The target is the ribonuclease P protein component from Desulfobulbaceae.

Target sequence: MGRFAFAKAQRLRTNAEFARVYRLGRRLRGDNFALIVLPNGGEHSRLGISVQRKTGNAVRRNRIKRLVREAFRQNPSLLSTPSDLVCTVRPGIALDSLAALQAGMARLISG

Starting minibinder: SVEEKYRLFDEVFLSGILDREALEEMARIAKEEGEKRSGKQSRDLKRLAAELKDMIDNMSDYTKVEFYDVLHAIKTVLKQ

This is the structural model for those sequences.
């Protein structure tokens, strides 16, 4: 039995995949991050992450990406319908804990 | 027309092509609309237009997805 990891099928990877979500999805915005949500008709949700360059150096941006992935992984029922989700993070974000990110995501989705 | 403005944004998402001249036009659209509107919509559009202009001036420093996000944010406010 291998380690549980965020599977490739649960990630958006290509520019075309991101562009499709931006074209067809609904934007749910917070103060320094947003979620774009597009139901995908599949069996599970997928996550793409974009952290703007000016948010911080590479170490900080990678930490934010890890926190967002973990928040999504720990809440597999975050969306009622399997969806492609883009999480975008902009400069000035104060959400730097797992709990804060999870609460922020849930609040945007419930609305 | 407003519908023509939305169509330009959607064409970028459909094609995936970040043409500099089209991006400059989208920044101009956001700025002009920001001057017509009031309150938060005006402030958001002006800020996003300035952000897009800076990204165009430093295009090699940003990913396509970063451009998609700023353009989508502009389109979202335009539709309000």
């Amino acid at each position: 039995m291998g380690r549980f990891a965020f599977a490739k099928a649960q990630r958006l990877r290509t520019n075309a995949e991101f562009a499709r979500v931006y074209r067809l999805g609904r934007r749910l915005r917070g103060d320094n991050f947003a979620l774009i949500v597009l139901p995908n008709g599949g069996e599970h949700s997928r996550l793409g992450i974009s952290v703007q360059r000016k948010t911080g150096n590479a170490v900080r941006r990678n930490r934010i990406k890890r926190l967002v992935r973990e928040a999504f992984r720990q809440n597999p029922s975050l969306l009622s319908t399997p969806s492609d989700l883009v999480c975008t993070v902009r400069p000035g974000i104060a959400l730097d804990s797992l709990a804060a990110l999870q609460a922020g995501m849930a609040r945007l989705i419930s609305g | 027309s407003v519908e023509e403005k939305y169509r330009l944004f959607d064409e970028v998402f459909l094609s995936g092509i970040l043409d500099r001249e089209a991006l400059e036009e989208m920044a101009r659209i956001a700025k002009e609309e920001g001057e017509k509107r009031s309150g938060k919509q005006s402030r958001d559009l002006k800020r996003l237009a300035a952000e897009l202009k800076d990204m165009i001036d430093n295009m090699s420093d940003y990913t396509k997805v970063e451009f998609y996000d700023v353009l989508h944010a502009i389109k979202t406010v335009l539709k309000q």

Every structure and outcome here is a computed prediction, not a measurement.

## Step 1: Lys64 and Glu66

On binder helix 4, Lys64 rests against the target's Asn15, and Glu66 hydrogen-bonds to the target's Arg53 backbone. Are histidine in place of Lys64 and arginine in place of Glu66 predicted to gain binding?

No, predicted binding falls sharply, and no reliable pose emerges. Arginine may be repelled by this basic surface, though either substitution could be responsible.

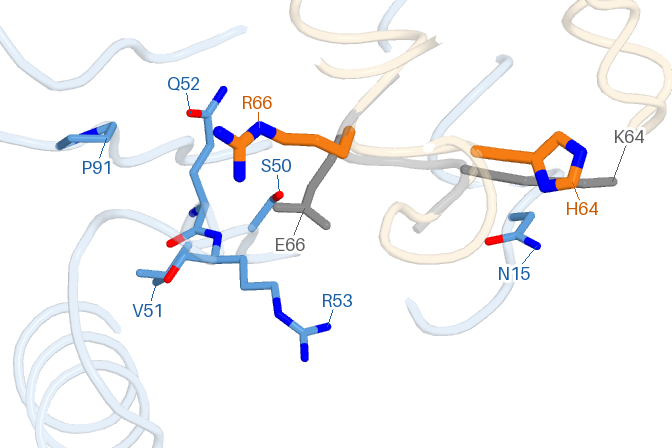
His64 and Arg66 (orange, old side chains gray) overlaid on the earlier pose near target Asn15 and Arg53 (blue). Each close-up shows one of several predicted models, with close polar atoms joined by dashes; the discussion ignores those that don't recur across predictions.

## Step 2: Lys64 and Asp69

Binder Lys64 touches target Asn15, while Asp69 hydrogen-bonds to target Tyr22 and Thr88 and pairs with Arg27. Is a variant with leucine at 64 and alanine at 69 a stronger or weaker predicted binder?

Much weaker, with no dependable placement. Losing the aspartate's polar network is the likelier cause.

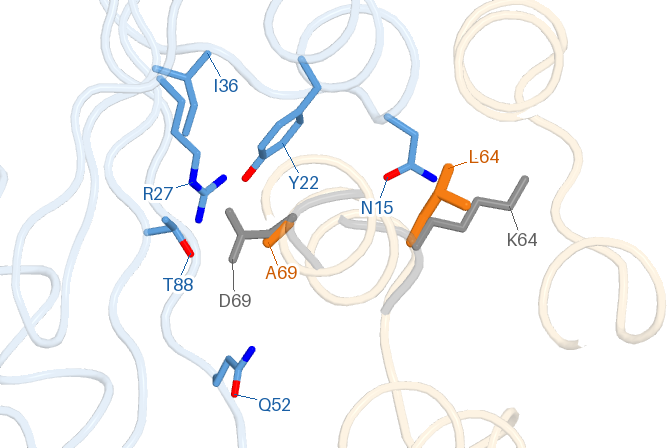
Leu64 and Ala69 overlaid on the earlier pose near target Asn15, Tyr22, Arg27 and Thr88.

## Step 3: Ala73

Ala73, on binder helix 4, only grazes target Arg27. Would glutamate in its place improve our hit?

Yes, a predicted improvement. Glu73 forms salt bridges with target Arg27, Arg29 and Arg90, probably offsetting their clustered positive charge. This variant becomes the incumbent.

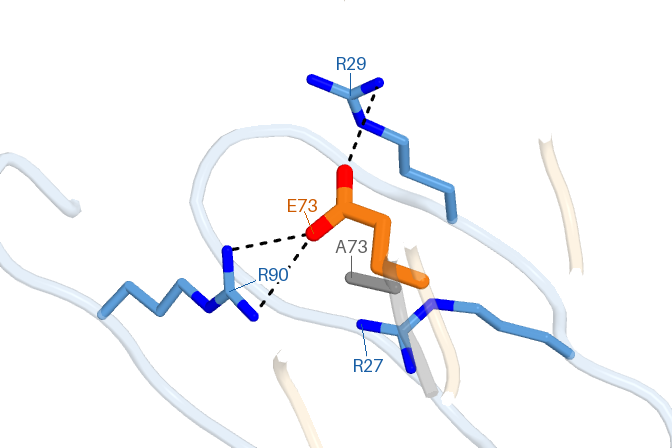
Glu73 with target Arg27, Arg29 and Arg90.

## Step 4: Leu14 and Lys64

Leu14, on binder helix 1, lies against target Arg23, and Lys64 against target Asn15. Do tyrosine at 14 and glutamate at 64 reduce predicted affinity?

Yes, it seems to decrease greatly. Each new residue keeps its partner and adds a hydrogen bond to it, so the contacts do not explain the loss.

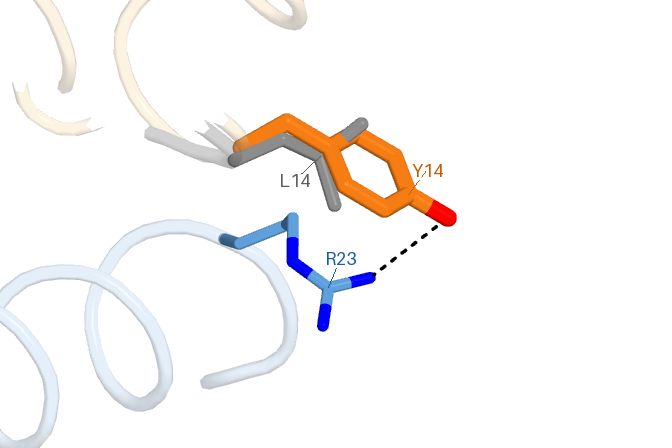
Tyr14 beside target Arg23.

## Step 5: Asp44 and Asp69

Asp44, on binder helix 3, brushes target Arg29. Asp69 now bonds with target Tyr22, Thr88, Arg27 and Arg90. Should serine in place of both count as a predicted gain?

No, it is a large loss. Ser44 has no lasting contact, and Ser69 only touches Tyr22. Removing two acids beside arginines probably hurts, especially the well-connected Asp69.

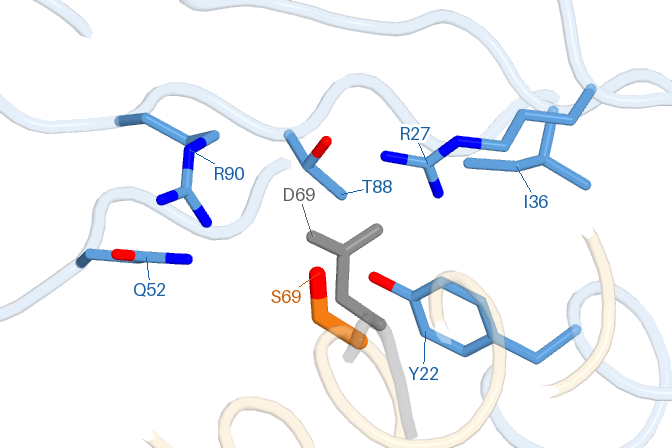
Ser69 amid target Tyr22, Arg27, Thr88 and Arg90.

## Step 6: Phe13

Phe13, on binder helix 1, nestles against target Tyr22 and Arg23. Does methionine in its place make a stronger or weaker binder?

Weaker, by prediction. Met13 reaches the same partners, but a flexible chain may cover them less well than a flat ring. Binder Val65 also loses touch with target Ser50.

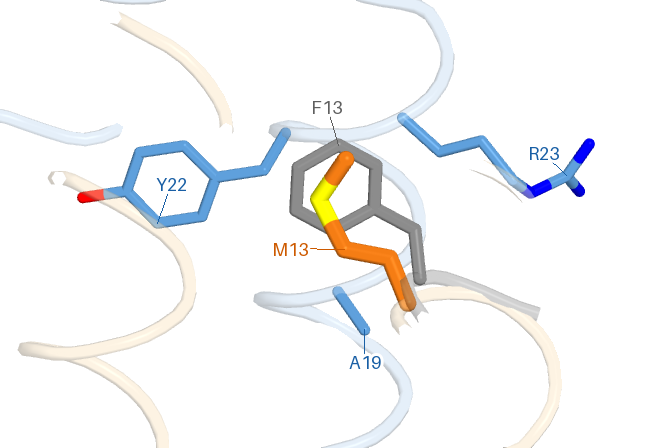
Met13 near target Tyr22 and Arg23.

## Step 7: Leu48 and Tyr68

Binder Leu48, on helix 3, skims target Arg90, while Tyr68, on helix 4, covers target Asn15, Ala19 and Tyr22. Would asparagine at 48 and aspartate at 68 improve on the incumbent?

No, a major predicted setback, leaving the pose uncertain. Aspartate probably cannot replace the ring's broad packing, although Asn48 may contribute.

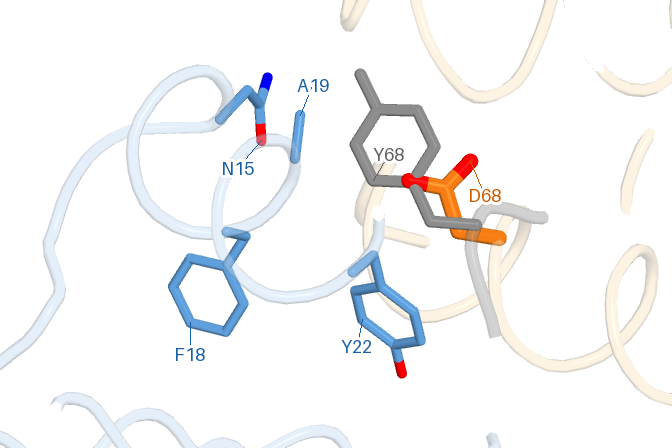
Asp68 near target Asn15, Ala19 and Tyr22.

## Step 8: Val65 and Glu73

On binder helix 4, Val65 sits against target Phe18 and Ser50, and Glu73 bridges the arginine cluster. Do phenylalanine at 65 and aspartate at 73 lower predicted affinity?

Yes, it seems to drop steeply. Asp73 keeps the salt bridges, whereas Phe65 trades Ser50 for Asn15, and binder Asp69 loses its hydrogen bond to target Tyr22. The ring may be too bulky.

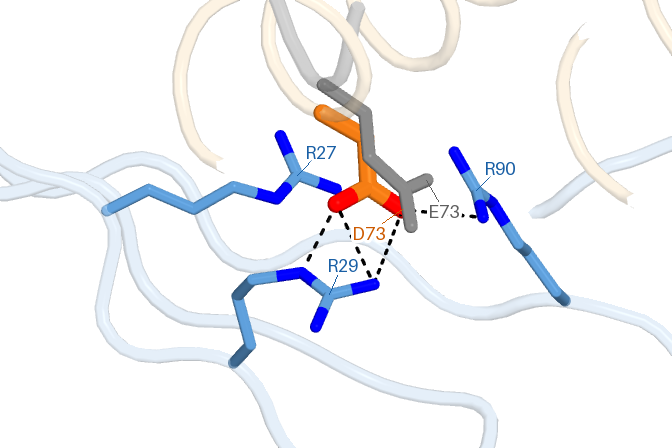
Asp73 with target Arg27, Arg29 and Arg90.

## Step 9: Phe13

Binder Phe13 still lies against target Tyr22 and Arg23. Is leucine in its place a gain-of-binding substitution?

No, it is predicted to lose binding. Leu13 keeps both partners, as methionine did, which suggests that an aromatic ring matters beyond simple hydrophobicity.

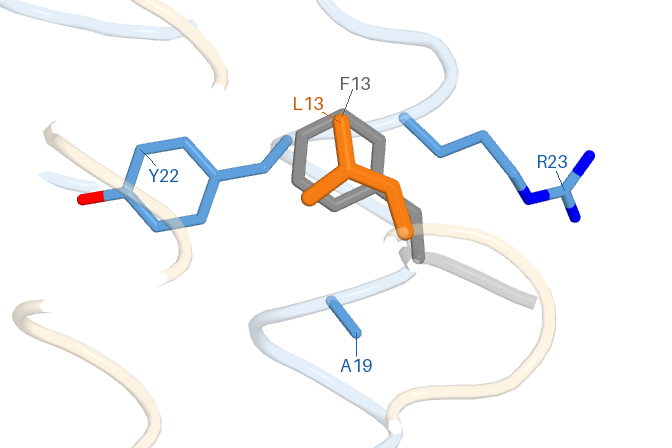
Leu13 near target Tyr22 and Arg23.

## Step 10: Val65 and Asp69

Binder Val65 meets target Phe18 and Ser50, and Asp69 holds its polar network. With tyrosine at 65 and glutamate at 69, is predicted binding stronger or weaker?

Far weaker. Tyr65 adds a hydrogen bond to target Asn15, while Glu69 keeps the salt bridges but loses the hydrogen bonds. Binder Glu66 also releases target Arg53. Either larger side chain could disturb the seating of helix 4.

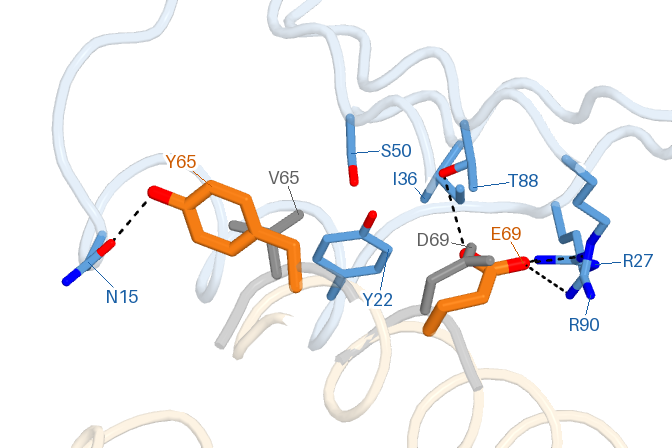
Tyr65 and Glu69 near target Asn15, Tyr22, Arg27 and Arg90.

## Step 11: His72

His72, on binder helix 4, hydrogen-bonds to target Arg27 and the Tyr22 backbone, and touches Ile36. Would phenylalanine in its place improve our hit?

No, a severe predicted setback, with no trustworthy pose. Phenylalanine's side chain cannot make those hydrogen bonds, which are probably needed here.

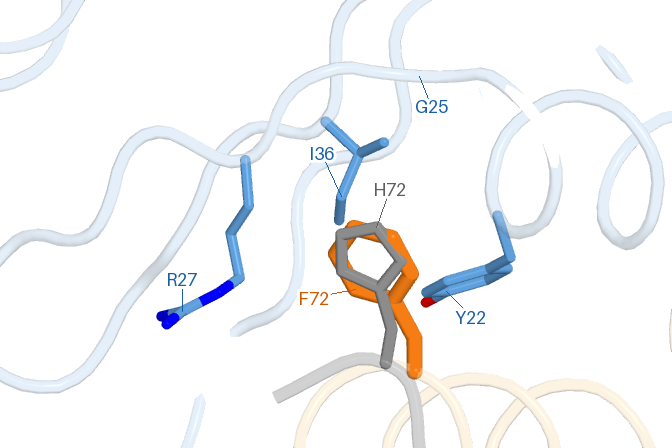
Phe72 near target Tyr22, Arg27 and Ile36.

## Step 12: Lys64

Binder Lys64 leans on target Asn15. Does asparagine in its place reduce affinity?

No, predicted affinity seems steady, and the incumbent stays. Asn64 keeps the contact, so the positive charge appears dispensable.

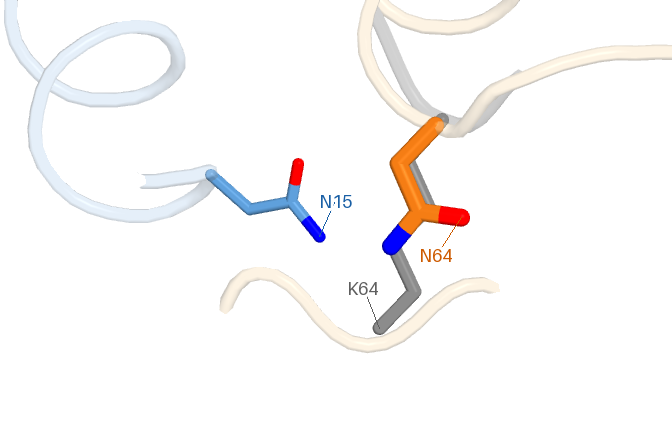
Asn64 beside target Asn15.

## Step 13: Asp61 and Val65

The backbone of Asp61, in a binder loop, hydrogen-bonds to target Arg53, and Val65 contacts target Phe18 and Ser50. Do tryptophan at 61 and glutamine at 65 gain binding?

No, the predicted loss is large and the placement unreliable. Tryptophan may crowd the loop, or glutamine may suit valine's snug site poorly.

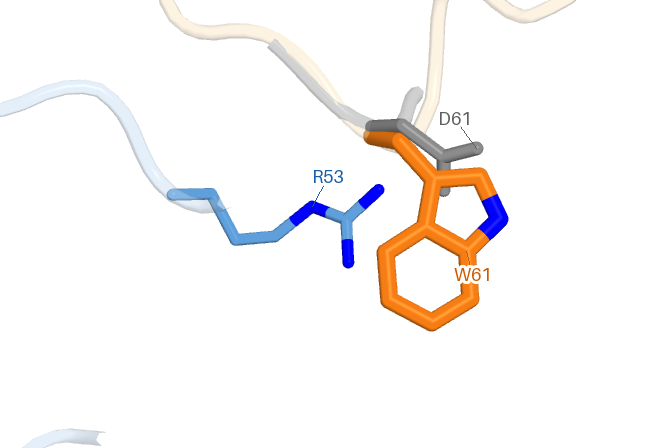
Trp61 overlaid on the earlier pose beside target Arg53.

## Step 14: Arg47 and Tyr62

Arg47, on binder helix 3, sits near the like charges of target Arg29 and Arg90, while loop residue Tyr62 hydrogen-bonds to target Lys54. Is a variant with tryptophan at 47 and aspartate at 62 stronger or weaker?

Much weaker, as modelled. Trp47 finds no stable partner, and Asp62 loses the Lys54 bond. Any relief from repulsion seems outweighed as the interface rearranges.

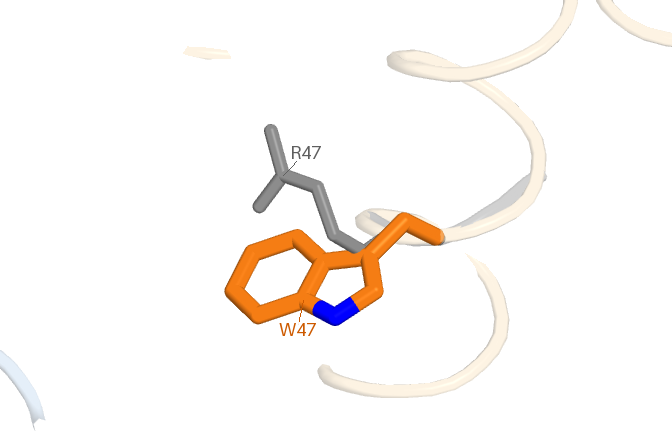
Trp47, with the old binder overlaid on the new pose and no target residue close enough to draw.

## Step 15: Phe13 and His72

Binder Phe13 touches target Tyr22 and Arg23, and His72 bonds to target Arg27 and the Tyr22 backbone. Would tyrosine at 13 and asparagine at 72 improve on the incumbent?

Yes, a predicted improvement. Tyr13 retains an aromatic ring and also reaches target Ala19. Asn72 packs less extensively but preserves both hydrogen bonds. Either may account for the gain, and both carry forward.

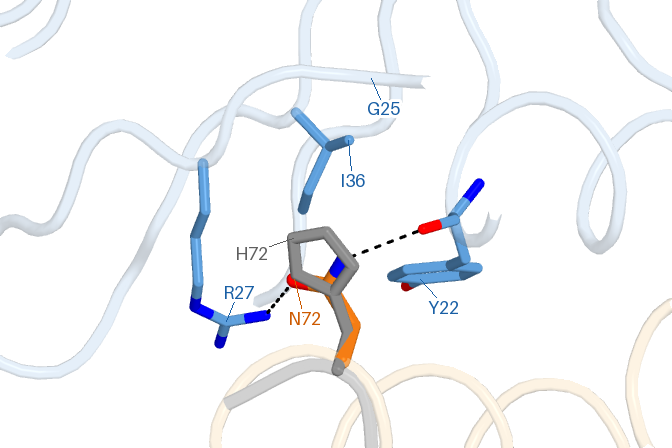
Asn72 with target Tyr22 and Arg27.

## Step 16: Glu66

Binder Glu66 hydrogen-bonds to the target's Arg53 backbone. Does arginine in its place, alone, reduce predicted affinity?

Yes, it seems to collapse, and no convincing pose remains. Arginine probably forfeits that bond while bringing positive charge toward target Arg53 and Lys54. This substitution could by itself explain step 1.

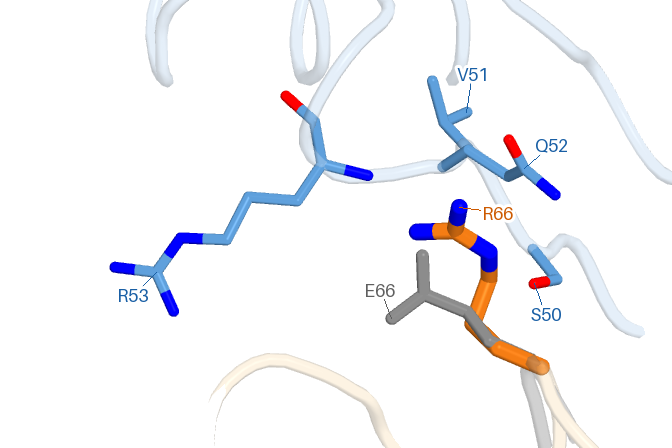
Arg66 overlaid on the earlier pose near target Gln52 and Arg53.

## Step 17: Asp61 and Glu73

Binder Asp61 now scarcely reaches target Arg53, while Glu73 bridges the arginine cluster. Should glycine at 61 and aspartate at 73 be considered a gain?

Yes, predicted binding rises, and both are kept. Gly61 restores the backbone hydrogen bond to Arg53, perhaps by freeing the loop. Asp73 keeps the salt bridges and also nestles against Arg90. Their shares cannot be separated, but Phe65 now looks the likelier cause of the loss in step 8.

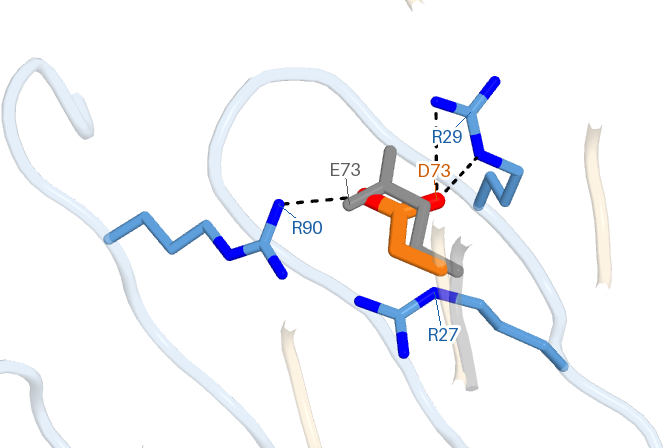
Asp73 among target Arg27, Arg29 and Arg90.

## What the target wants

The best design carries Tyr13, Gly61, Asn72 and Asp73, and is predicted to bind far better than the start, in a confidently modelled complex.

Final minibinder: SVEEKYRLFDEVYLSGILDREALEEMARIAKEEGEKRSGKQSRDLKRLAAELKDMIDNMSGYTKVEFYDVLNDIKTVLKQ

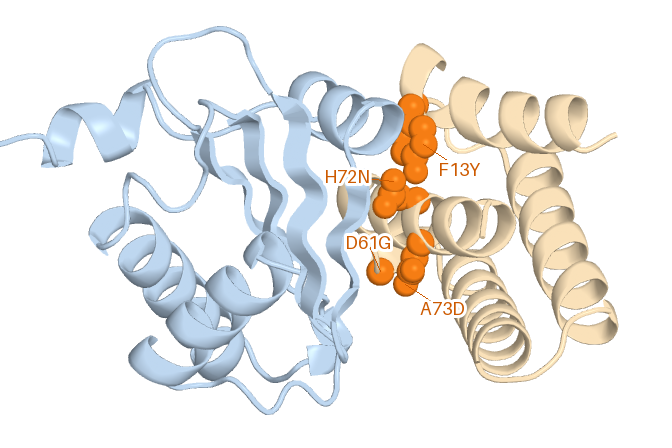
The final complex, with the target pale blue, the binder pale orange and substituted side chains as orange spheres.

The predictions favor an acidic face on binder helix 4: aspartate or glutamate at 73 for the target's Arg27, Arg29 and Arg90, aspartate at 69 for its Tyr22, Thr88 and nearby arginines, and glutamate at 66 for its Arg53 backbone. Binder position 72 suits a hydrogen-bonding side chain such as asparagine or histidine.

Against the target helix bearing Phe18, Ala19, Tyr22 and Arg23, they favor an aromatic ring at binder position 13 and, on the evidence of paired substitutions only, tyrosine at 68 and compact valine at 65. Glycine fits at 61, and 64 accepts lysine or asparagine.

They disfavor arginine at 66, phenylalanine at 72, and methionine or leucine at 13. Larger residues at 65 and replacements for Asp69 also fared poorly, though always alongside another substitution.